Interviewer: The target is a glycosyltransferase family 1 protein from Rhizobiaceae: MDLLRFFRTSRRPAAPAAEQNDLYIYRSAGPKRIVVVTLFDVARDKHDEIIAKVGKTFAGYDKIVYVTDLPEFLHFRAAGAAFEYFPSLAEQKRHHDTLSWRAYLAARWEIILAKWQPEHVLAYGANIDRFLAAAEEQA

The starting minibinder is: MTREELREELEKMTVEELKRRAQRLADRLMEYEDGIDDAYESFRDALKGAPDNPQALRAHIVQGEAILEQLEELAAEQ

Designer: All structures and binding outcomes here are computed predictions, not measurements.

Interviewer: What happens to binding with binder mutations D38->N + N53->I + Q70->L + L74->D?

Designer: It likely drops sharply, and no reliable pose emerges. Leucine cannot reproduce Q70's hydrogen bonds to the backbone of target P71 and F73, though any of the four could be responsible.

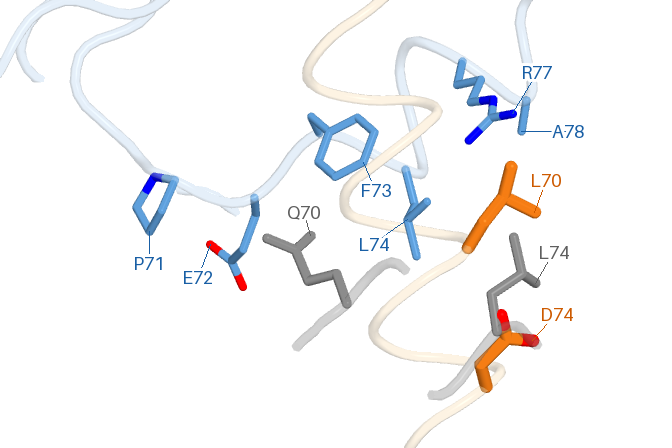
Q70->L + L74->D overlaid on the earlier pose near target P71 and F73, with old side chains gray, new ones orange and target residues blue. These views use one predicted model apiece and draw its polar contacts as dashes; only those that persist from model to model count as bonds in the text.

Interviewer: Does Q63->A improve, impair or maintain binding?

Designer: It likely improves it greatly, and this becomes the template. Alanine keeps glutamine's contact with target Y85 but leaves P71, while binder A56 gains target W101. A smaller side chain may let helix 4 settle better.

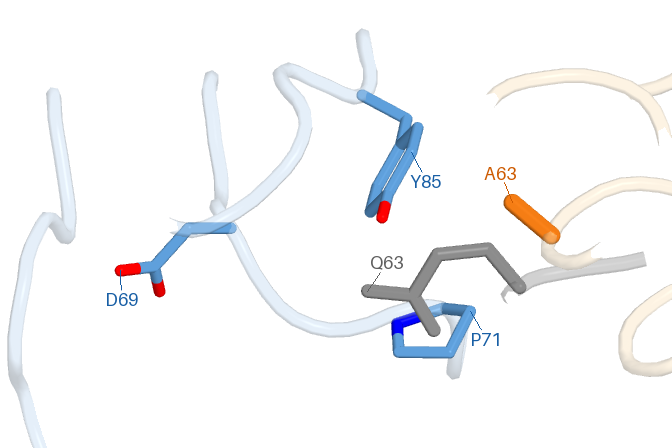
Q63->A beside target P71 and Y85.

Interviewer: How does E11->D + G49->Y + H60->L + Q70->E compare with the template?

Designer: It probably falls far short. Position 60 loses its hydrogen bond to target Y104, and position 70 its bonds to the target backbone. Either loss could matter.

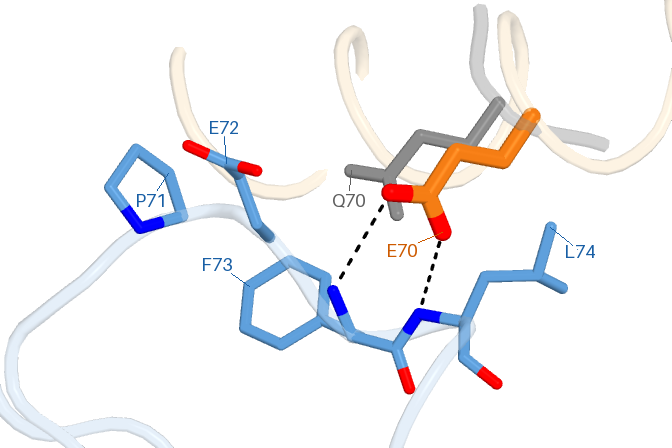
Q70->E near target P71, F73 and L74.

Interviewer: What happens with E11->R + A46->I + Q55->L + A59->G?

Designer: Binding likely falls steeply. The hydrogen bonds from position 55 to target D97 and L99 disappear, as does that from 46 to target Y104. Glycine also gives up alanine's packing against target P87 and W101.

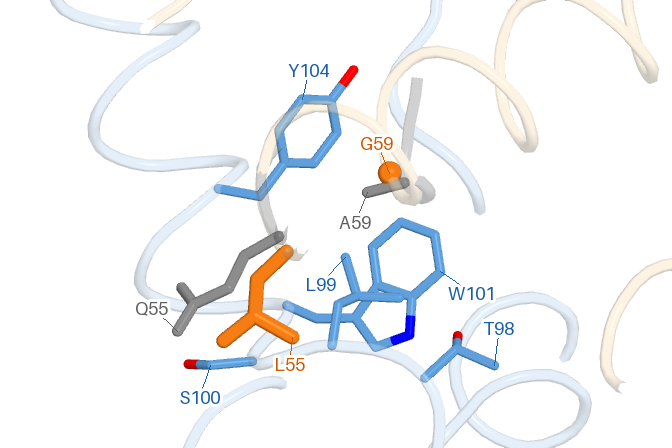
Q55->L + A59->G near target L99 and W101, with the old binder overlaid on the new pose.

Interviewer: Does I36->Y + N53->M + A59->N + A66->Y help or hurt?

Designer: It likely hurts badly, despite new hydrogen bonds from N59 to target Y85 and E91 and extra packing by the other three. The contacts don't explain this result.

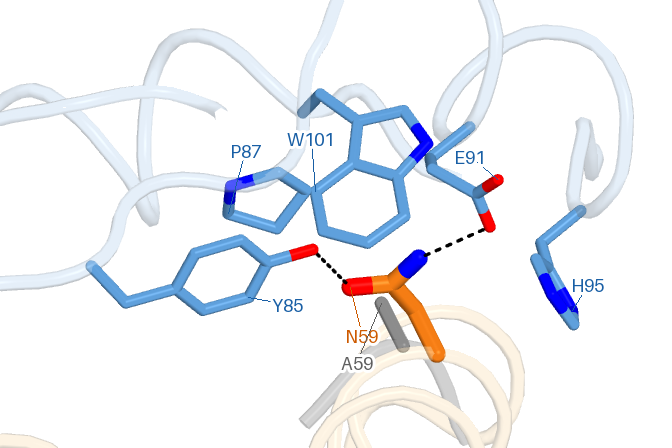
A59->N among target Y85, E91 and W101.

Interviewer: How does N53->S alone compare?

Designer: It probably underperforms. This loop asparagine rests against target L99, which the shorter serine hardly reaches. In this template, that lost packing may be the cost.

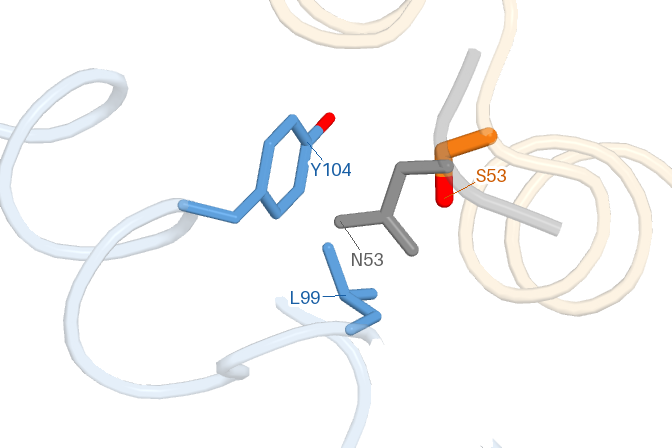
N53->S near target L99 and Y104.

Interviewer: What happens to binding with A63->V?

Designer: It likely goes far down. Valine adds target P87 and Y104 to the Y85 contact, but the binder shifts, losing salt bridges to target R94 and R77. The branched side chain may act as a wedge.

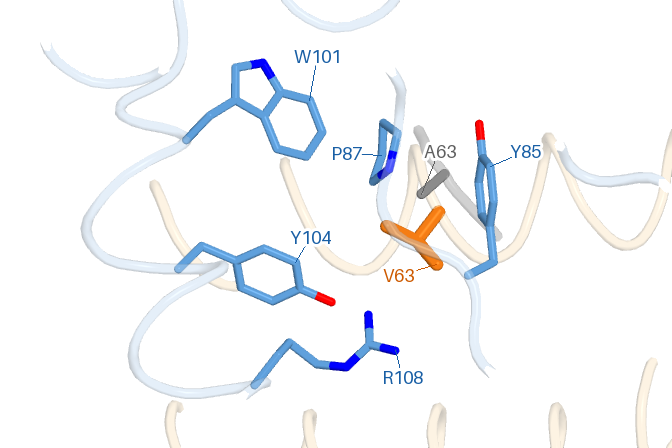
A63->V near target Y85, P87 and Y104, with the old binder overlaid on the new pose.

Interviewer: Does E41->M + R58->Y + A59->I + A63->F improve or impair binding?

Designer: It likely impairs it severely. Tyrosine forfeits R58's salt bridge to target D97, I59 and F63 reach target E91 and F83 respectively, and the pose moves. Bulk at 63 is again a suspect, though not isolated here.

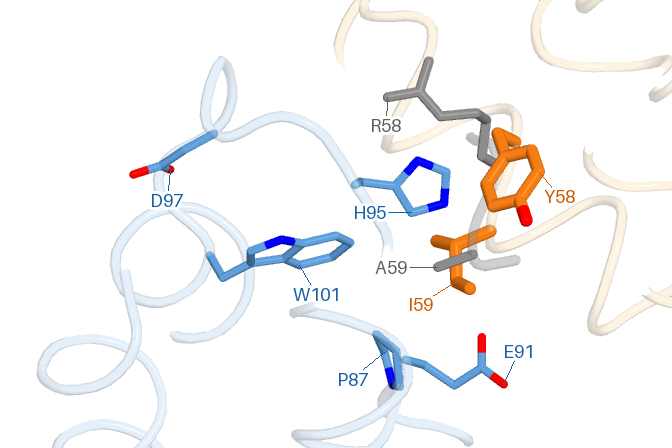
A59->I + R58->Y near target P87, H95 and D97.

Interviewer: How does E33->L + A50->L + A56->T + L71->Y fare against the template?

Designer: Probably much worse. Positions 50, 56 and 71 keep their aromatic partners, but binder H60 loses its hydrogen bond to target Y104, and binder D34 its salt bridge to target R77. Added bulk may disturb the fit.

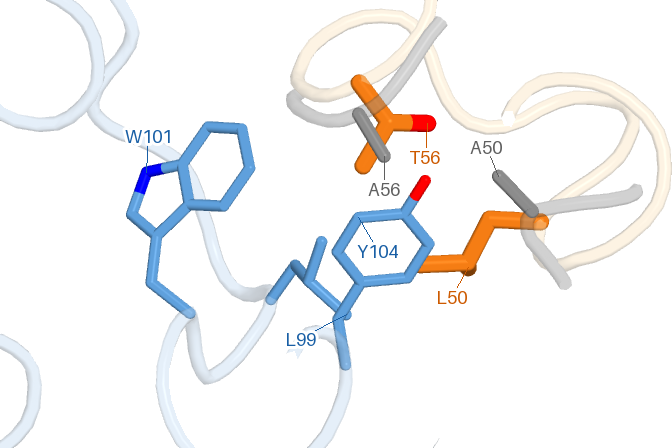
A56->T + A50->L beside target W101 and Y104.

Interviewer: What happens with E4->R + D34->R + S42->D + L74->V?

Designer: Predicted binding drops sharply. The two charge reversals remove salt bridges to target R94 and R77. D42 pairs with target K115, but sets a negative charge beside target E84, where serine offers a hydrogen bond.

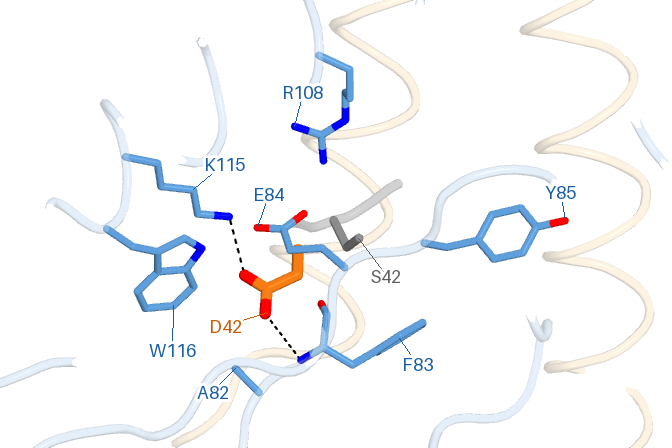
S42->D near target E84 and K115.

Interviewer: Does E33->Q + G35->V + A46->G + A63->Q help or hurt?

Designer: It likely hurts greatly, leaving no dependable pose. Glutamine undoes the earlier gain at 63, and glycine may loosen helix 3 where A46 meets target Y104 and R108.

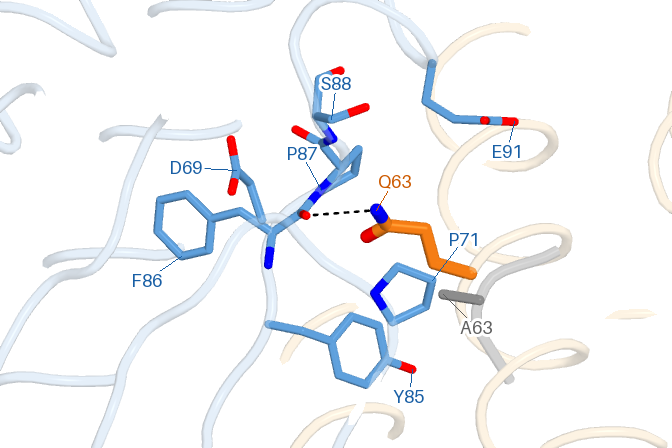
A63->Q near target P71, Y85 and P87.

Interviewer: How does A46->L compare?

Designer: It probably trails by a wide margin. Alanine lies against target R108 and hydrogen-bonds through its backbone to target Y104. Leucine only grazes Y104, suggesting it is too large for this close approach.

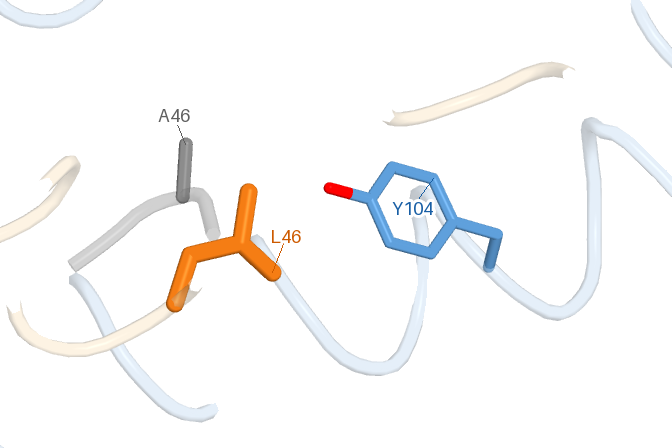
A46->L beside target Y104, with the old binder overlaid on the new pose.

Interviewer: What happens to binding with A56->E?

Designer: It likely plunges, and the binder cannot be placed reliably. Alanine sits against target W101 and Y104, where burying a carboxylate would presumably be costly.

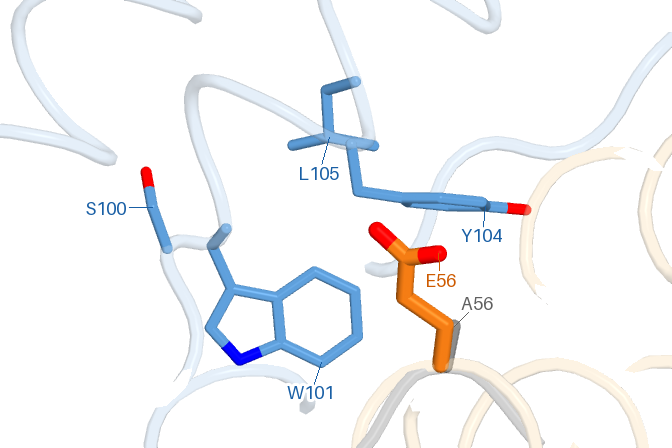
A56->E overlaid on the earlier pose near target W101 and Y104.

Interviewer: Does E33->G + I36->A + E41->D + P54->L improve or impair binding?

Designer: It likely improves it, giving a new template. None of these positions has much target contact before or after, so the effect seems indirect. The pose shifts, adding hydrogen bonds from binder G35's backbone to target R77 and from binder S42 to target Y85's backbone, although D34's salt bridge goes.

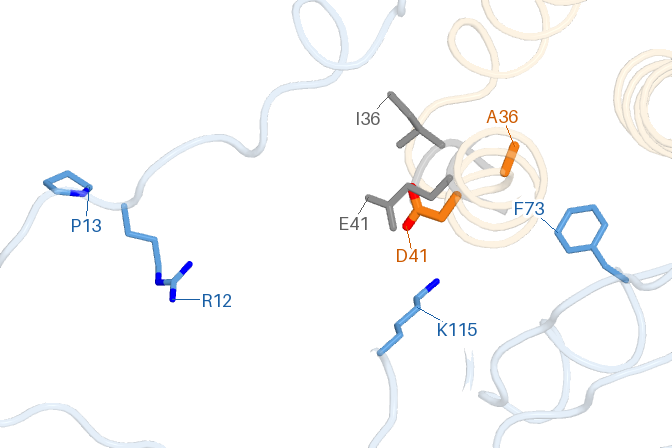
E41->D + I36->A near target K115 and F73.

Interviewer: How does G33->E + A39->Q + Q55->L + L74->Y compare with that template?

Designer: It probably underperforms. L55 still lies along the target loop but lacks glutamine's hydrogen bonds to the D97 and L99 backbone. The pose also moves, breaking the bond from binder G35 to target R77.

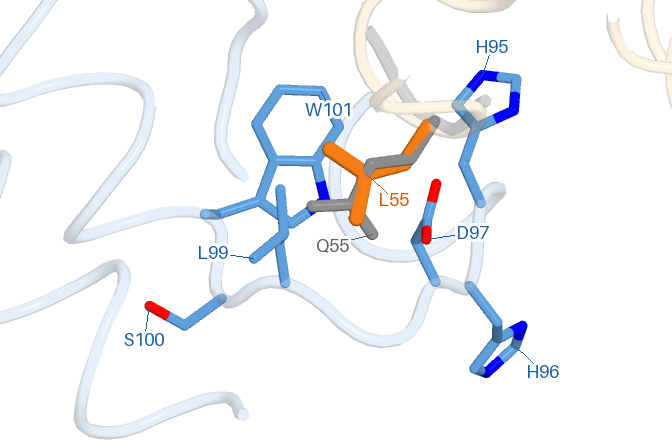
Q55->L beside target H95, D97 and L99.

Interviewer: What happens with G35->L + R44->V + A56->V + A59->V?

Designer: Binding likely goes down. L35, V44 and V56 add packing against target R77, F7 and L99 respectively, but binder S42 loses its hydrogen bonds to target R108. No single cause stands out.

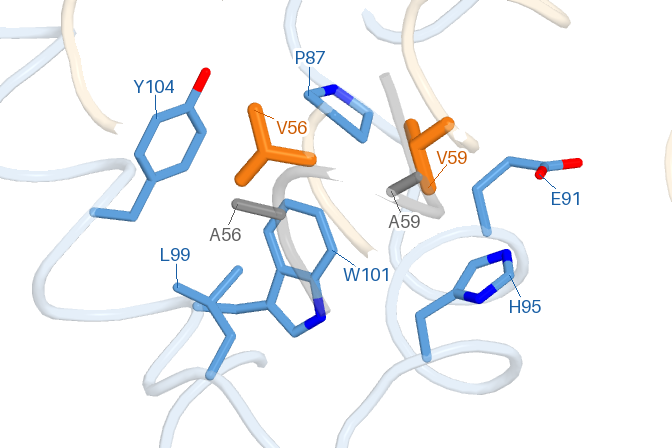
A59->V + A56->V near target P87, L99 and W101.

Interviewer: Does M30->G + N53->S + Q55->A + A56->V help or hurt?

Designer: It likely helps, and all four mutations join the template. S53 and the A55 backbone hydrogen-bond to target D97, while V56 extends alanine's contact with target Y104 to L99 and W101. Position 30 lets go of target F6. Since N53->S alone is unfavorable earlier, its effect seems to depend on its surroundings.

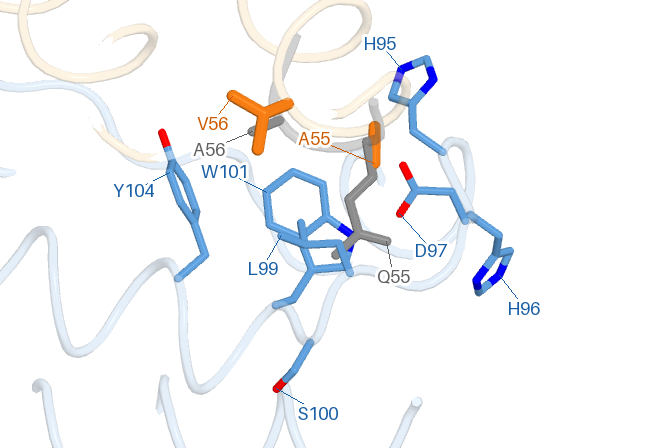
Q55->A + A56->V near target D97, L99 and W101.

Interviewer: How does S42->P + R58->K + A66->Q + Q70->M compare?

Designer: It probably does worse. The pose shifts, and proline loses serine's hydrogen bonds to target E84 and Y85, perhaps also straining helix 3. M70 packs more widely but drops glutamine's bond to the backbone of target P71.

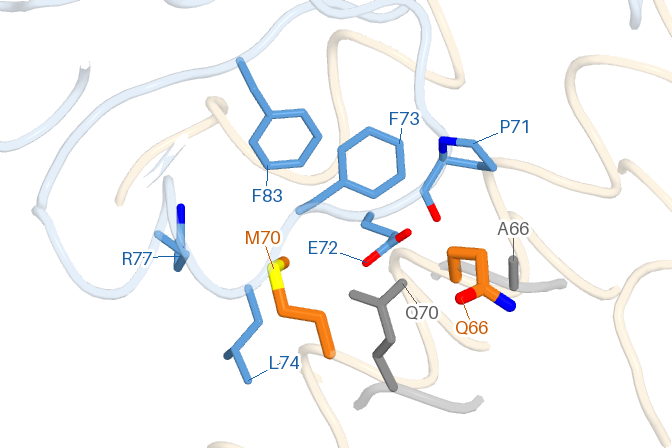
Q70->M + A66->Q near target P71, F73 and F83.

Interviewer: What happens with E4->H + L47->H + A66->P + I67->M?

Designer: Binding likely declines. H4 loses glutamate's salt bridge to target R94, and positions 66 and 67 both leave target P71 as the binder moves. Proline may also distort helix 4.

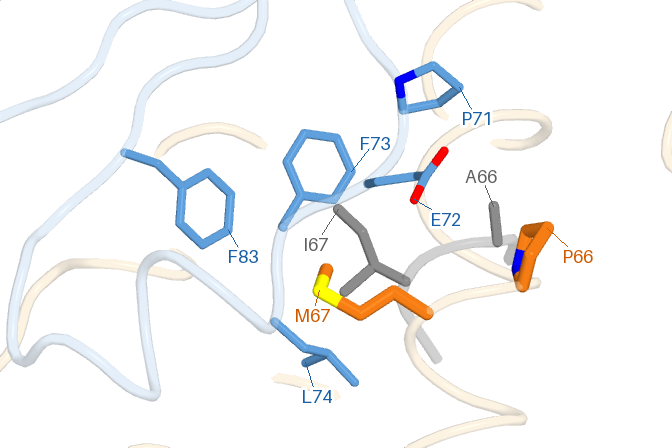
I67->M + A66->P near target P71, F73 and F83.

Interviewer: Which design is best overall?

Designer: The one carrying M30->G + E33->G + I36->A + E41->D + N53->S + P54->L + Q55->A + A56->V + Q63->A. Its interface is confidently modelled, and it is predicted to bind far better than the start: MTREELREELEKMTVEELKRRAQRLADRLGEYGDGADDAYDSFRDALKGAPDSLAVLRAHIVAGEAILEQLEELAAEQ

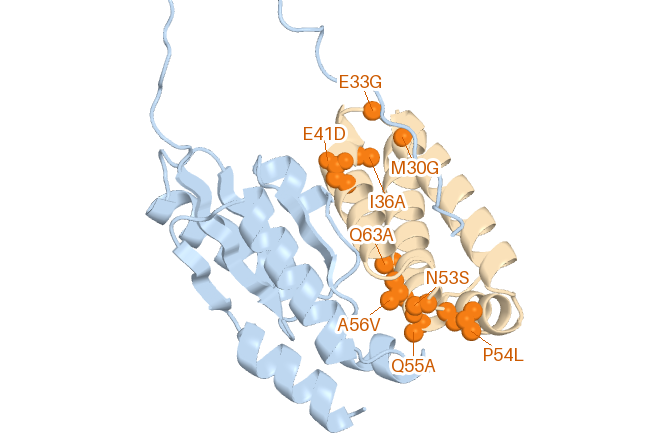
The final complex, with the target pale blue, the binder pale orange and side chains that differ from the start as orange spheres.

Interviewer: What does this target want from a binder?

Designer: The predictions favor small side chains where the helices approach closely: alanine at 63 against target Y85, and at 46 against target Y104 and R108. Position 56 suits alanine or valine beside target W101 and Y104. Single mutations argue against bulk at 46 and 63 and negative charge at 56.

The remaining evidence comes from combined mutations and is less certain. It favors binder A59 against target P87 and W101, and hydrophobic I67 and L71 against target F73. Around these, it favors hydrogen bonds from S42 to target E84 and Y85, H60 to target Y104, Q70 to the target P71 backbone, and residues 53 to 55 to target D97. Acidic residues at 4 and 45 complement target R94 and K115.

Designs that reverse paired charges, put proline mid-helix or trade hydrogen bonds for hydrophobic bulk tend to have weaker predicted binding, even when they add contacts.